# A nanobody against 2-amino-4-hydroxy-6-hydroxymethyldihydropteridine diphosphokinase

Our target is bacterial 2-amino-4-hydroxy-6-hydroxymethyldihydropteridine diphosphokinase: MAKAFLSIGTNLGERLENLNDALSGLAASDKIKITNVSSVYETDAVGYEDQAAFLNIAVEIETDFPPVDLLDFCLALELELGRVRLFKWGPRLIDIDVLLYDDVKIDTEKLKIPHPYMKERAFVLIPLIEISPEKSNLVDNPAILEEQGVRKIKNQVNW

Our starting nanobody, numbered sequentially along its chain, is: QWQLVESGGGLVQAGGSLRLSCTASGFTLDDYVVGWYRQTAGNEREWVAFILTSGGARYADSVKGRFTISRDNAKNTVYLQMNSLKPEDTAVYYCAALYRDSDTGYSDELYWGQGTPVTVSS

A model of the two together, with the target as the first chain:
């Protein structure tokens, strides 16, 4: 089994319930074992007046999925959980991103591991470092951790 | 240009079988996750099954053991074989093709077919 890290985010509907449903959906796969889950973090959306605040978690898993299959499974699970989007441009209820997969580096059109934007996103890095403190070595610019308004909340996931 | 077309729906007696097809035109399904969904009047679409690009399949509990999803990339088609049909399987069945390009983060492609009605009479 490989070790992988996921980022899960939501800003629509019953946000905490969406996170719980995503964790349950991951755990229901016989190819995935959830080994650690972060606290829940809340972040104000860019363009505050137009969007609700996000909730984010980081998830550590062990998996028998190869990297592309894991990406595809996460995509399919998003659609399974997130009410049917009738249009290509419709809102998503939940986002599940593959951040890291063992120590592999993949740079193809379909899949980039490590995730190409994780180092720029405090809502990814802060939860990730909570469950894997050695990942603090990924932080190129520590100022973003304080500047992006990421805060831990008291509510916890229950899956 | 880009279309998914479902076929194979119809009227069948309980206990019977149908095979639905989902064929793409204007693009190839090789790199797409394909799912089947169903919808009854006044309700949201319910997920039924999906098949990964590698051929791995997952099913909703209500259809496990009765339905089988498969893909034939040479025919650019995904099938849903529905056996031991029950009246509660009556719905309009839709296929969806999903692609994620992780290079842009959240830039997904999602295409829906127009649906094929299935009626299971008791």
């Amino acid at each position: 089994m490989a070790k992988a890290f996921l980022s899960i985010g939501t800003n629509l509907g019953e946000r905490l319930e969406n996170l719980n449903d995503a964790l349950s959906g991951l755990a229901a796969s016989d190819k995935i074992k959830i080994t650690n889950v972060s606290s829940v973090y809340e972040t104000d959306a860019v363009g505050y007046e137009d969007q609700a605040a996000f909730l984010n978690i980081a998830v550590e898993i062990e998996t028998d999925f190869p990297p592309v299959d894991l990406l595809d499974f996460c995509l399919a699970l998003e659609l399974e959980l997130g009410r049917v989007r009738l249009f290509k441009w419709g809102p998503r209820l939940i986002d599940i991103d593959v951040l890291l997969y063992d120590d592999v580096k993949i740079d193809t059109e379909k899949l980039k591991i490590p995730h190409p934007y994780m180092k720029e996103r405090a809502f990814v890095l802060i939860p990730l470092i909570e469950i894997s403190p050695e990942k603090s070595n990924l932080v190129d610019n520590p100022a973003i951790l304080e500047e992006q308004g990421v805060r831990k909340i008291k509510n916890q996931v229950n899956w | 240009q880009w279309q998914l077309v479902e076929s194979g729906g119809g009227l069948v007696q309980a206990g019977g079988s149908l095979r639905l097809s989902c064929t793409a035109s204007g693009f190839t399904l090789d790199d797409y996750v394909v799912g089947w969904y169903r919808q009854t009047a006044g309700n949201e679409r319910e997920w039924v099954a999906f098949i990964l690009t590698s051929g791995g399949a997952r099913y909703a509990d209500s259809v496990k053991g009765r339905f089988t999803i498969s893909r034939d990339n040479a025919k650019n088609t995904v099938y849903l074989q529905m056996n031991s049909l029950k009246p509660e399987d009556t719905a309009v069945y839709y296929c969806a093709a999903l692609y994620r390009d992780s290079d842009t983060g959240y830039s997904d492609e999602l295409y829906w077919g127009q649906g094929t009605p299935v009626t299971v009479s008791s």

Every structure and binding effect you will meet here is predicted by computer, with nothing measured at the bench.

## CDR2 and the target helix

We begin with R58→K in the binder's CDR2, a mutation predicted to be neutral. Arginine lies against target F73 and forms a salt bridge with target E80. Lysine keeps the bridge but leaves the ring, and binder S102 loses a backbone hydrogen bond. The starting design remains the incumbent, our best so far and the parent of the next candidate.

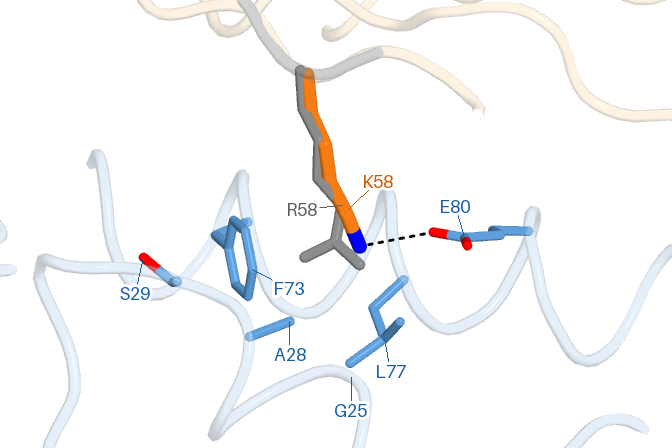
R58→K near target F73 and E80, with the old side chain gray, the new one orange and target residues blue. Each close-up shows one of several predicted models, with close polar atoms joined by dashes; the text counts only contacts that most of the models share.

Next comes L52→F, also in CDR2, and it is predicted to be strongly beneficial. Leucine touches target F65 and D72; phenylalanine reaches F73 as well, a contact that binder F50 gives up. The larger ring plausibly fits better among the target's aromatics, and neighboring binder T53 gains a backbone hydrogen bond to target D72. This candidate becomes the incumbent.

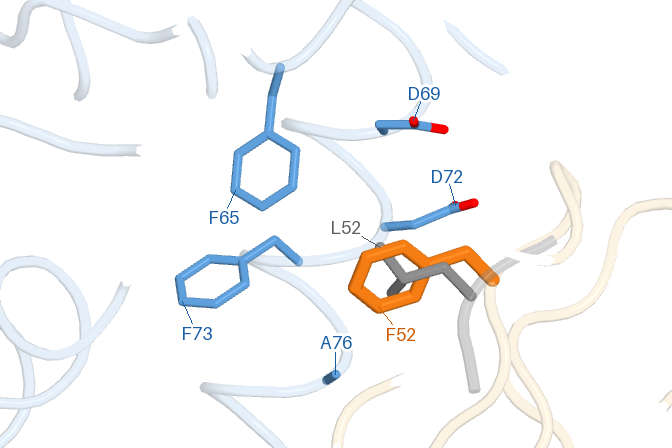
L52→F with target F65, D72 and F73.

## Along CDR3

In CDR3, G105→Y is computed to be neutral. Glycine only grazes target Y117, whereas tyrosine meets target D97, H115, P116 and Y117, and its backbone bonds to R92. But binder Y106 loses H115 and P116, so one tyrosine may simply be displacing another. We keep glycine.

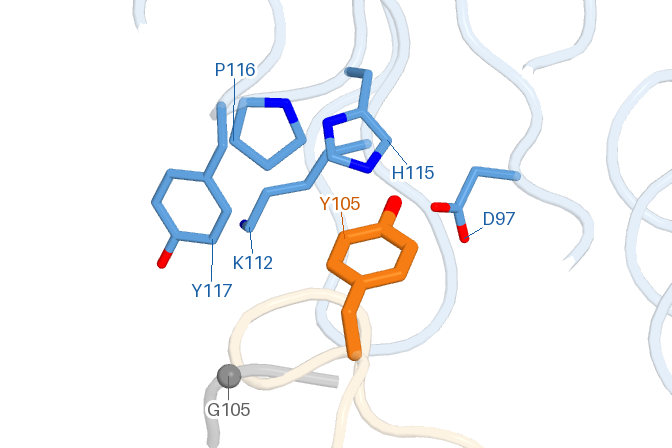
G105→Y with target D97, H115, P116 and Y117, the old binder overlaid on the new pose.

What about D103→S, in the same loop? The prediction is neutral. Aspartate forms a salt bridge with target K112 but also sits against the negative target E109. Serine hardly reaches either, so an attraction and a repulsion may disappear together. The incumbent stays.

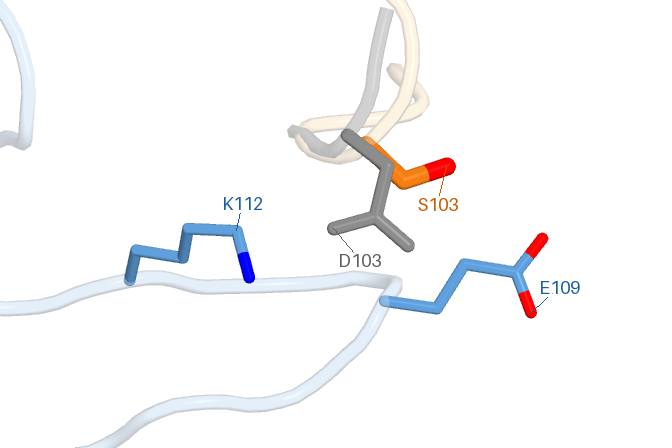
D103→S beside target E109 and K112.

At the end of CDR3, Y111→D is computed to be strongly unfavorable. Tyrosine rests on target K88 and hydrogen-bonds to it. You might expect aspartate to pair with that lysine, but it finds no lasting partner. The whole pose shifts, and binder Y37 comes off target L79. We retain tyrosine.

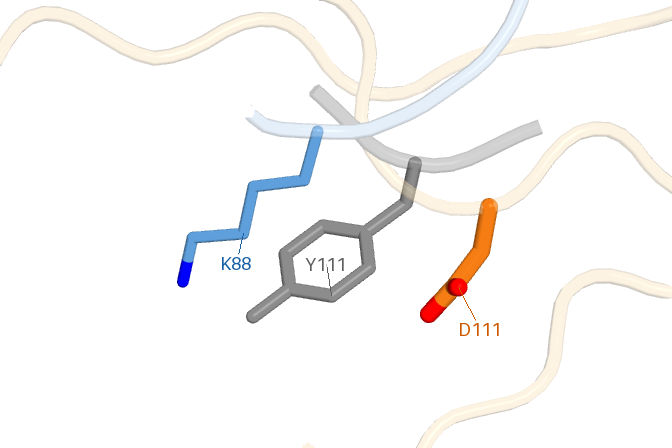
Y111→D with target K88.

Midway along the loop, Y106→G is predicted to be neutral. The ring's contacts with target H115 and P116 go, as does binder Y111's hydrogen bond to target K88. Glycine's backbone gains a hydrogen bond to target R92, which perhaps compensates. The incumbent is unchanged.

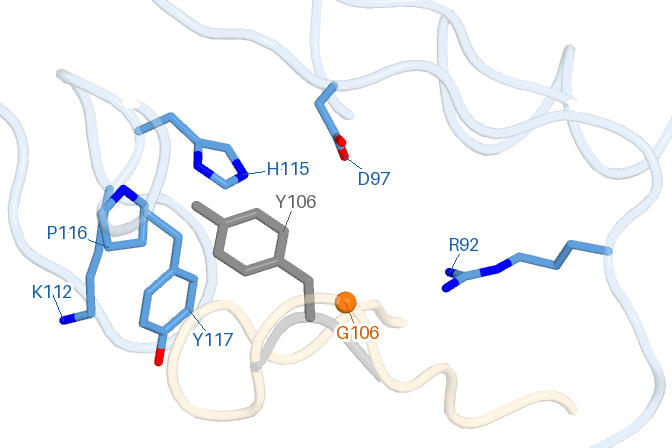
Y106→G with target R92, H115 and P116.

## The end of CDR2

Now we try R58→K with F52 in place, and it is predicted to be beneficial. In this incumbent, arginine touches target F73 but lacks the salt bridge to target E80. Lysine makes both contacts. That probably explains the difference from our first candidate: this time there is a missing bridge to restore. We carry K58 forward.

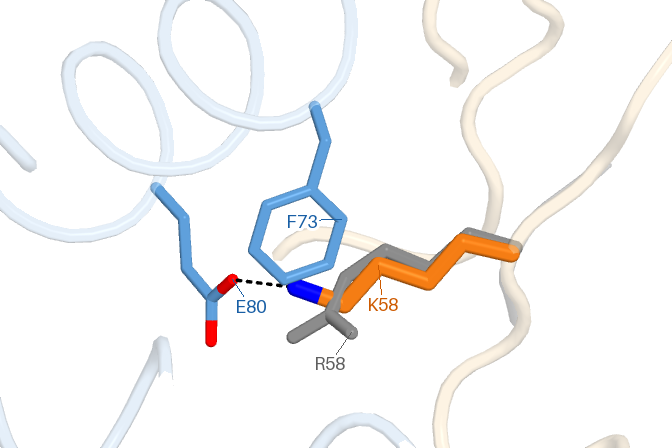
R58→K with target F73 and E80.

## CDR3 and the target's charged residues

Y111→K, at the end of CDR3, is computed to be neutral. Contact with target K88 disappears, while binder R45 and Y99 gain contacts elsewhere. Losing the tyrosine therefore seems insufficient to explain the aspartate result; the negative charge or the shifted pose may matter more. We stay with the incumbent.

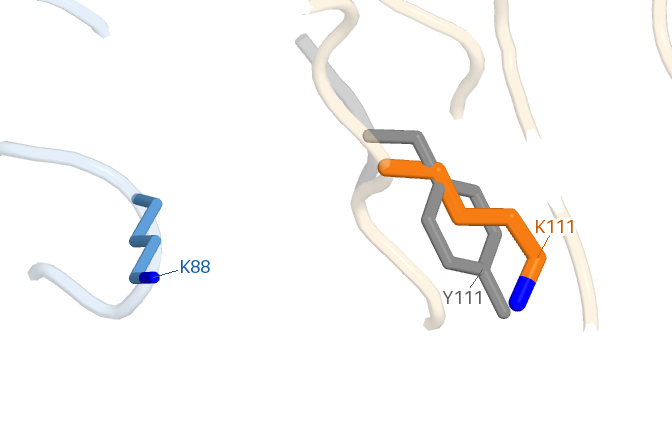
Y111→K with target K88.

Our next candidate, D103→I, is predicted to be deleterious. Isoleucine lies against target E109 and K112 and adds a backbone hydrogen bond to target Y117, but cannot form the salt bridge. Serine loses that bridge harmlessly, so the likelier cost is a branched, oily group between charged residues. We set it aside.

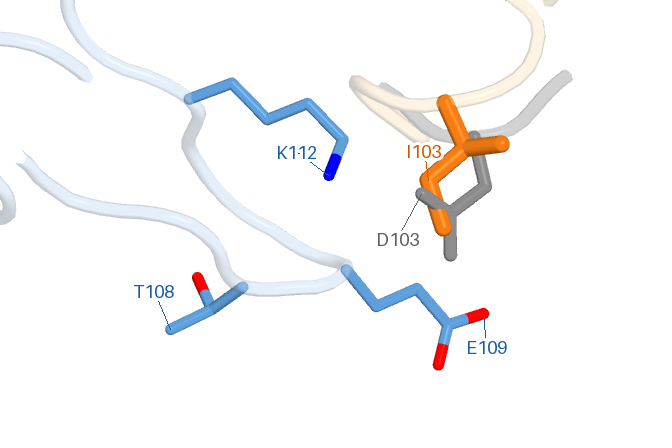
D103→I among target T108, E109 and K112.

Lengthening a CDR3 acid with D108→E is computed to be unfavorable. Aspartate forms salt bridges with target R85 and R92. Glutamate retains only the R92 bridge and is still near the negative target E78. The shorter side chain appears better placed to engage both arginines, and we keep it.

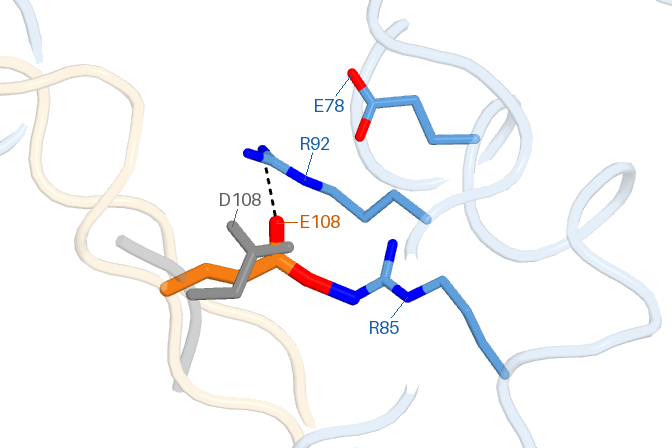
D108→E with target E78, R85 and R92.

For Y106→S, the predicted effect is deleterious. Here tyrosine already has the backbone bond to target R92, so serine surrenders contacts with target H115, P116 and Y117 and gains none of its own. That may distinguish it from glycine, for which the bond is a gain over an earlier incumbent. Tyrosine stays.

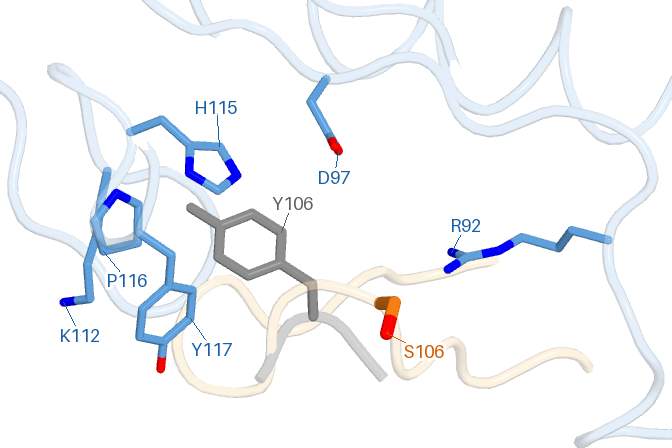
Y106→S with target R92, H115, P116 and Y117.

We revisit D103→S, now alongside K58, and it is again computed to be neutral. Serine gives up both the bridge to target K112 and the close approach to target E109, reinforcing the idea that they roughly cancel. The incumbent holds.

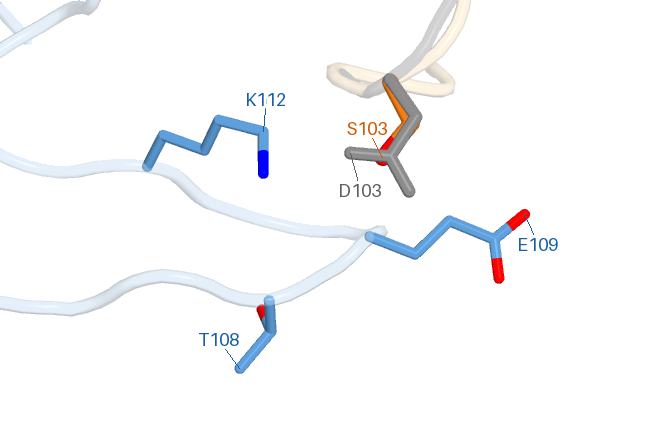
D103→S near target T108, E109 and K112.

## Across CDR2 and CDR3

This candidate combines F52→L in CDR2 with S102→R, D103→Q and S107→G in CDR3. Together they are predicted to be strongly deleterious. No reliable pose emerges, so we know only what is put at risk: F52's aromatic packing, S102's hydrogen bonds to the backbone of target T108 and E109, and D103's salt bridge. Binder S107 has little contact to lose. Undoing F52 is a reasonable suspect, but we cannot separate the mutations, and none is kept.

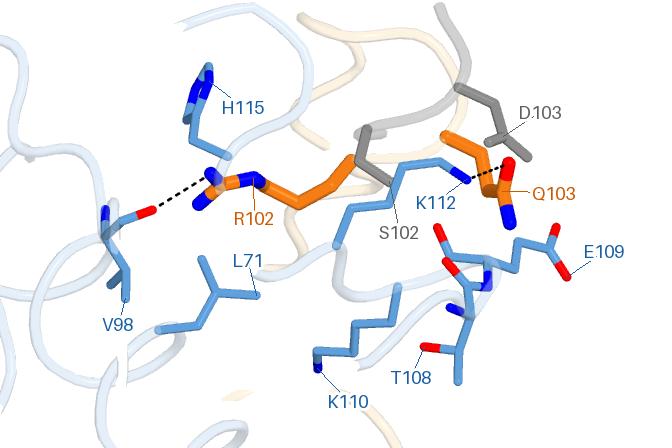
S102→R and D103→Q with target T108, E109, K110 and K112.

Take L110→G, near the base of CDR3. It is computed to be strongly unfavorable. Leucine nestles against target L79 and R85, while glycine merely brushes target W89. Binder Y37 also loses L79, although binder L98 picks it up. Removing the side chain probably leaves a hole in the hydrophobic packing, so leucine remains.

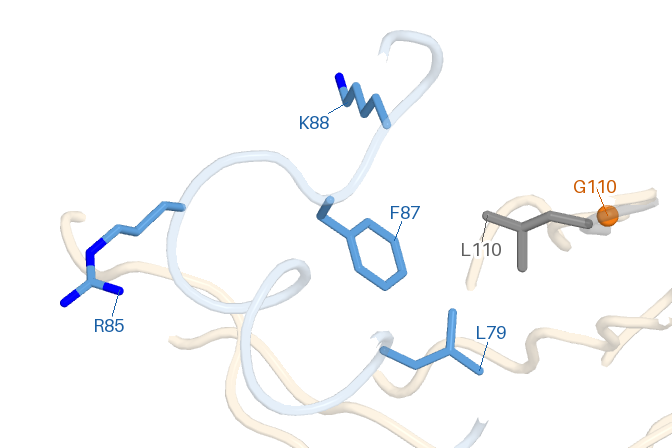
L110→G with target L79 and R85.

Back in CDR2, T53→D is predicted to be highly deleterious. Threonine hydrogen-bonds to target D72 through both side chain and backbone. The mutant cannot be placed with confidence, but replacing a hydroxyl donor with a negative charge beside that acid would be expected to repel it. We keep threonine.

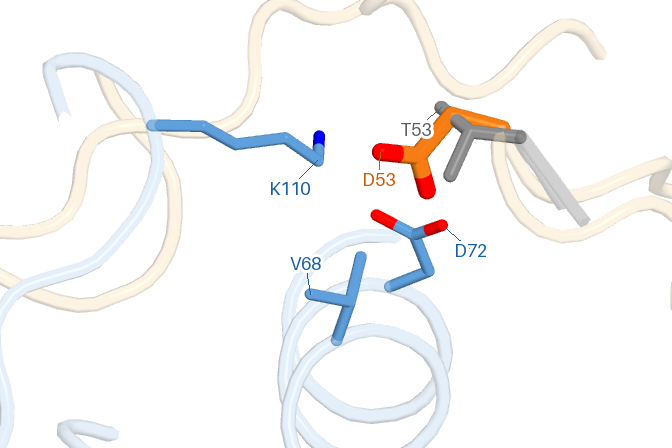
T53→D overlaid on the earlier design's pose, with target V68, D72 and K110.

Now consider G56→L in CDR2 with D101→N, S102→M and Y106→N in CDR3. The combination is computed to be favorable. Leucine reaches target F65, where glycine has no stable contact. N101 replaces a like-charge encounter with target E109 by a hydrogen bond.

M102 gives up serine's side-chain hydrogen bonds, keeps the backbone pairing with target E109, and extends from target K112 to H115 and P116. N106 vacates that patch and hydrogen-bonds to target D97, still holding R92 through its backbone. Each change makes chemical sense, but none can be credited alone. All four enter the incumbent.

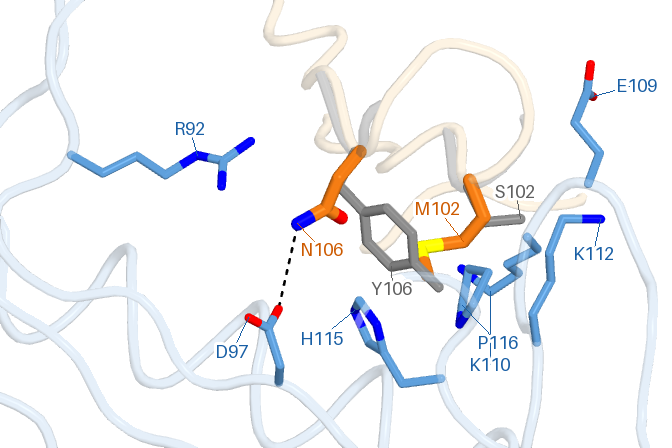
S102→M and Y106→N with target R92, D97, E109, K112, H115 and P116.

## Around target E109

Removing a CDR3 hydroxyl with Y99→F is predicted to be neutral. The hydrogen bond to target E109 goes, while the ring still lies against target E109 and K110. That bond apparently adds little, perhaps because water can replace it. The incumbent stands.

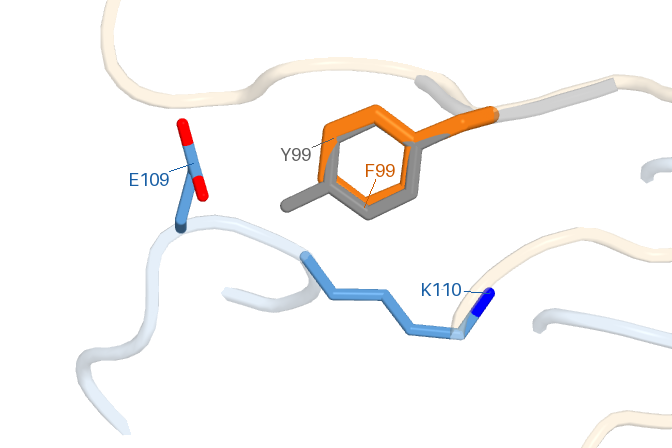
Y99→F with target E109 and K110.

Nearby, N101→R is computed to make no appreciable difference. Asparagine hydrogen-bonds to target E109; arginine, despite its complementary charge, settles on no target residue. New contacts from binder D31 and T53 to target K110 may offset the loss. We keep asparagine.

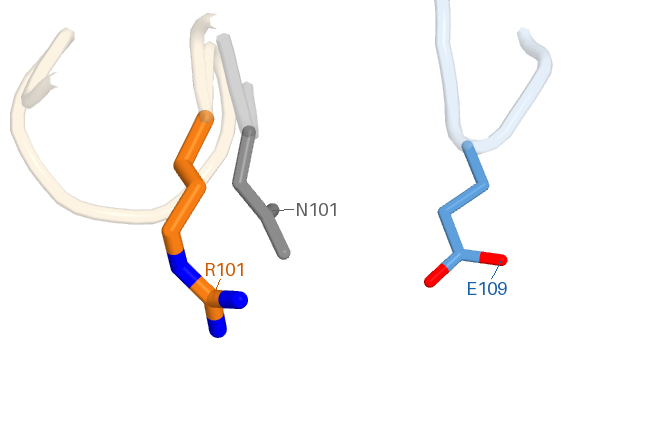
N101→R with target E109.

## The whole interface

Our best design carries L52→F, G56→L, R58→K, D101→N, S102→M and Y106→N, and is computed to be far more favorable than the start.

Its sequence is: QWQLVESGGGLVQAGGSLRLSCTASGFTLDDYVVGWYRQTAGNEREWVAFIFTSGLAKYADSVKGRFTISRDNAKNTVYLQMNSLKPEDTAVYYCAALYRNMDTGNSDELYWGQGTPVTVSS

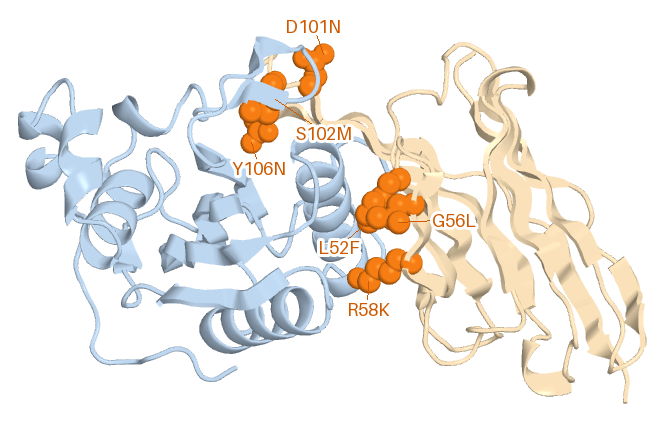
The final complex, with the target pale blue, the binder pale orange and side chains that differ from the start as orange spheres.

So what does this target want? Along its helix, the predictions favor an aromatic ring at binder position 52, against target F65 and F73, and threonine at 53, bonding to target D72. With F52 present, they prefer lysine at 58 to pair with target E80.

In CDR3, they favor a short acid at 108 for target R85 and R92, and a hydrophobic side chain at 110 against target L79. Binder L56, N101, M102 and N106 are supported only as a set. There is more freedom at binder positions 99, 101 and 111, where individual hydrogen bonds appear dispensable, and 103 accepts either aspartate or serine.

The predictions argue against aspartate at binder 53 or 111, isoleucine at 103, a longer acid at 108, glycine at 110, and serine alone at 106. They also favor retesting a neutral mutation once its neighbors change, because its value can depend on which contacts the incumbent already makes.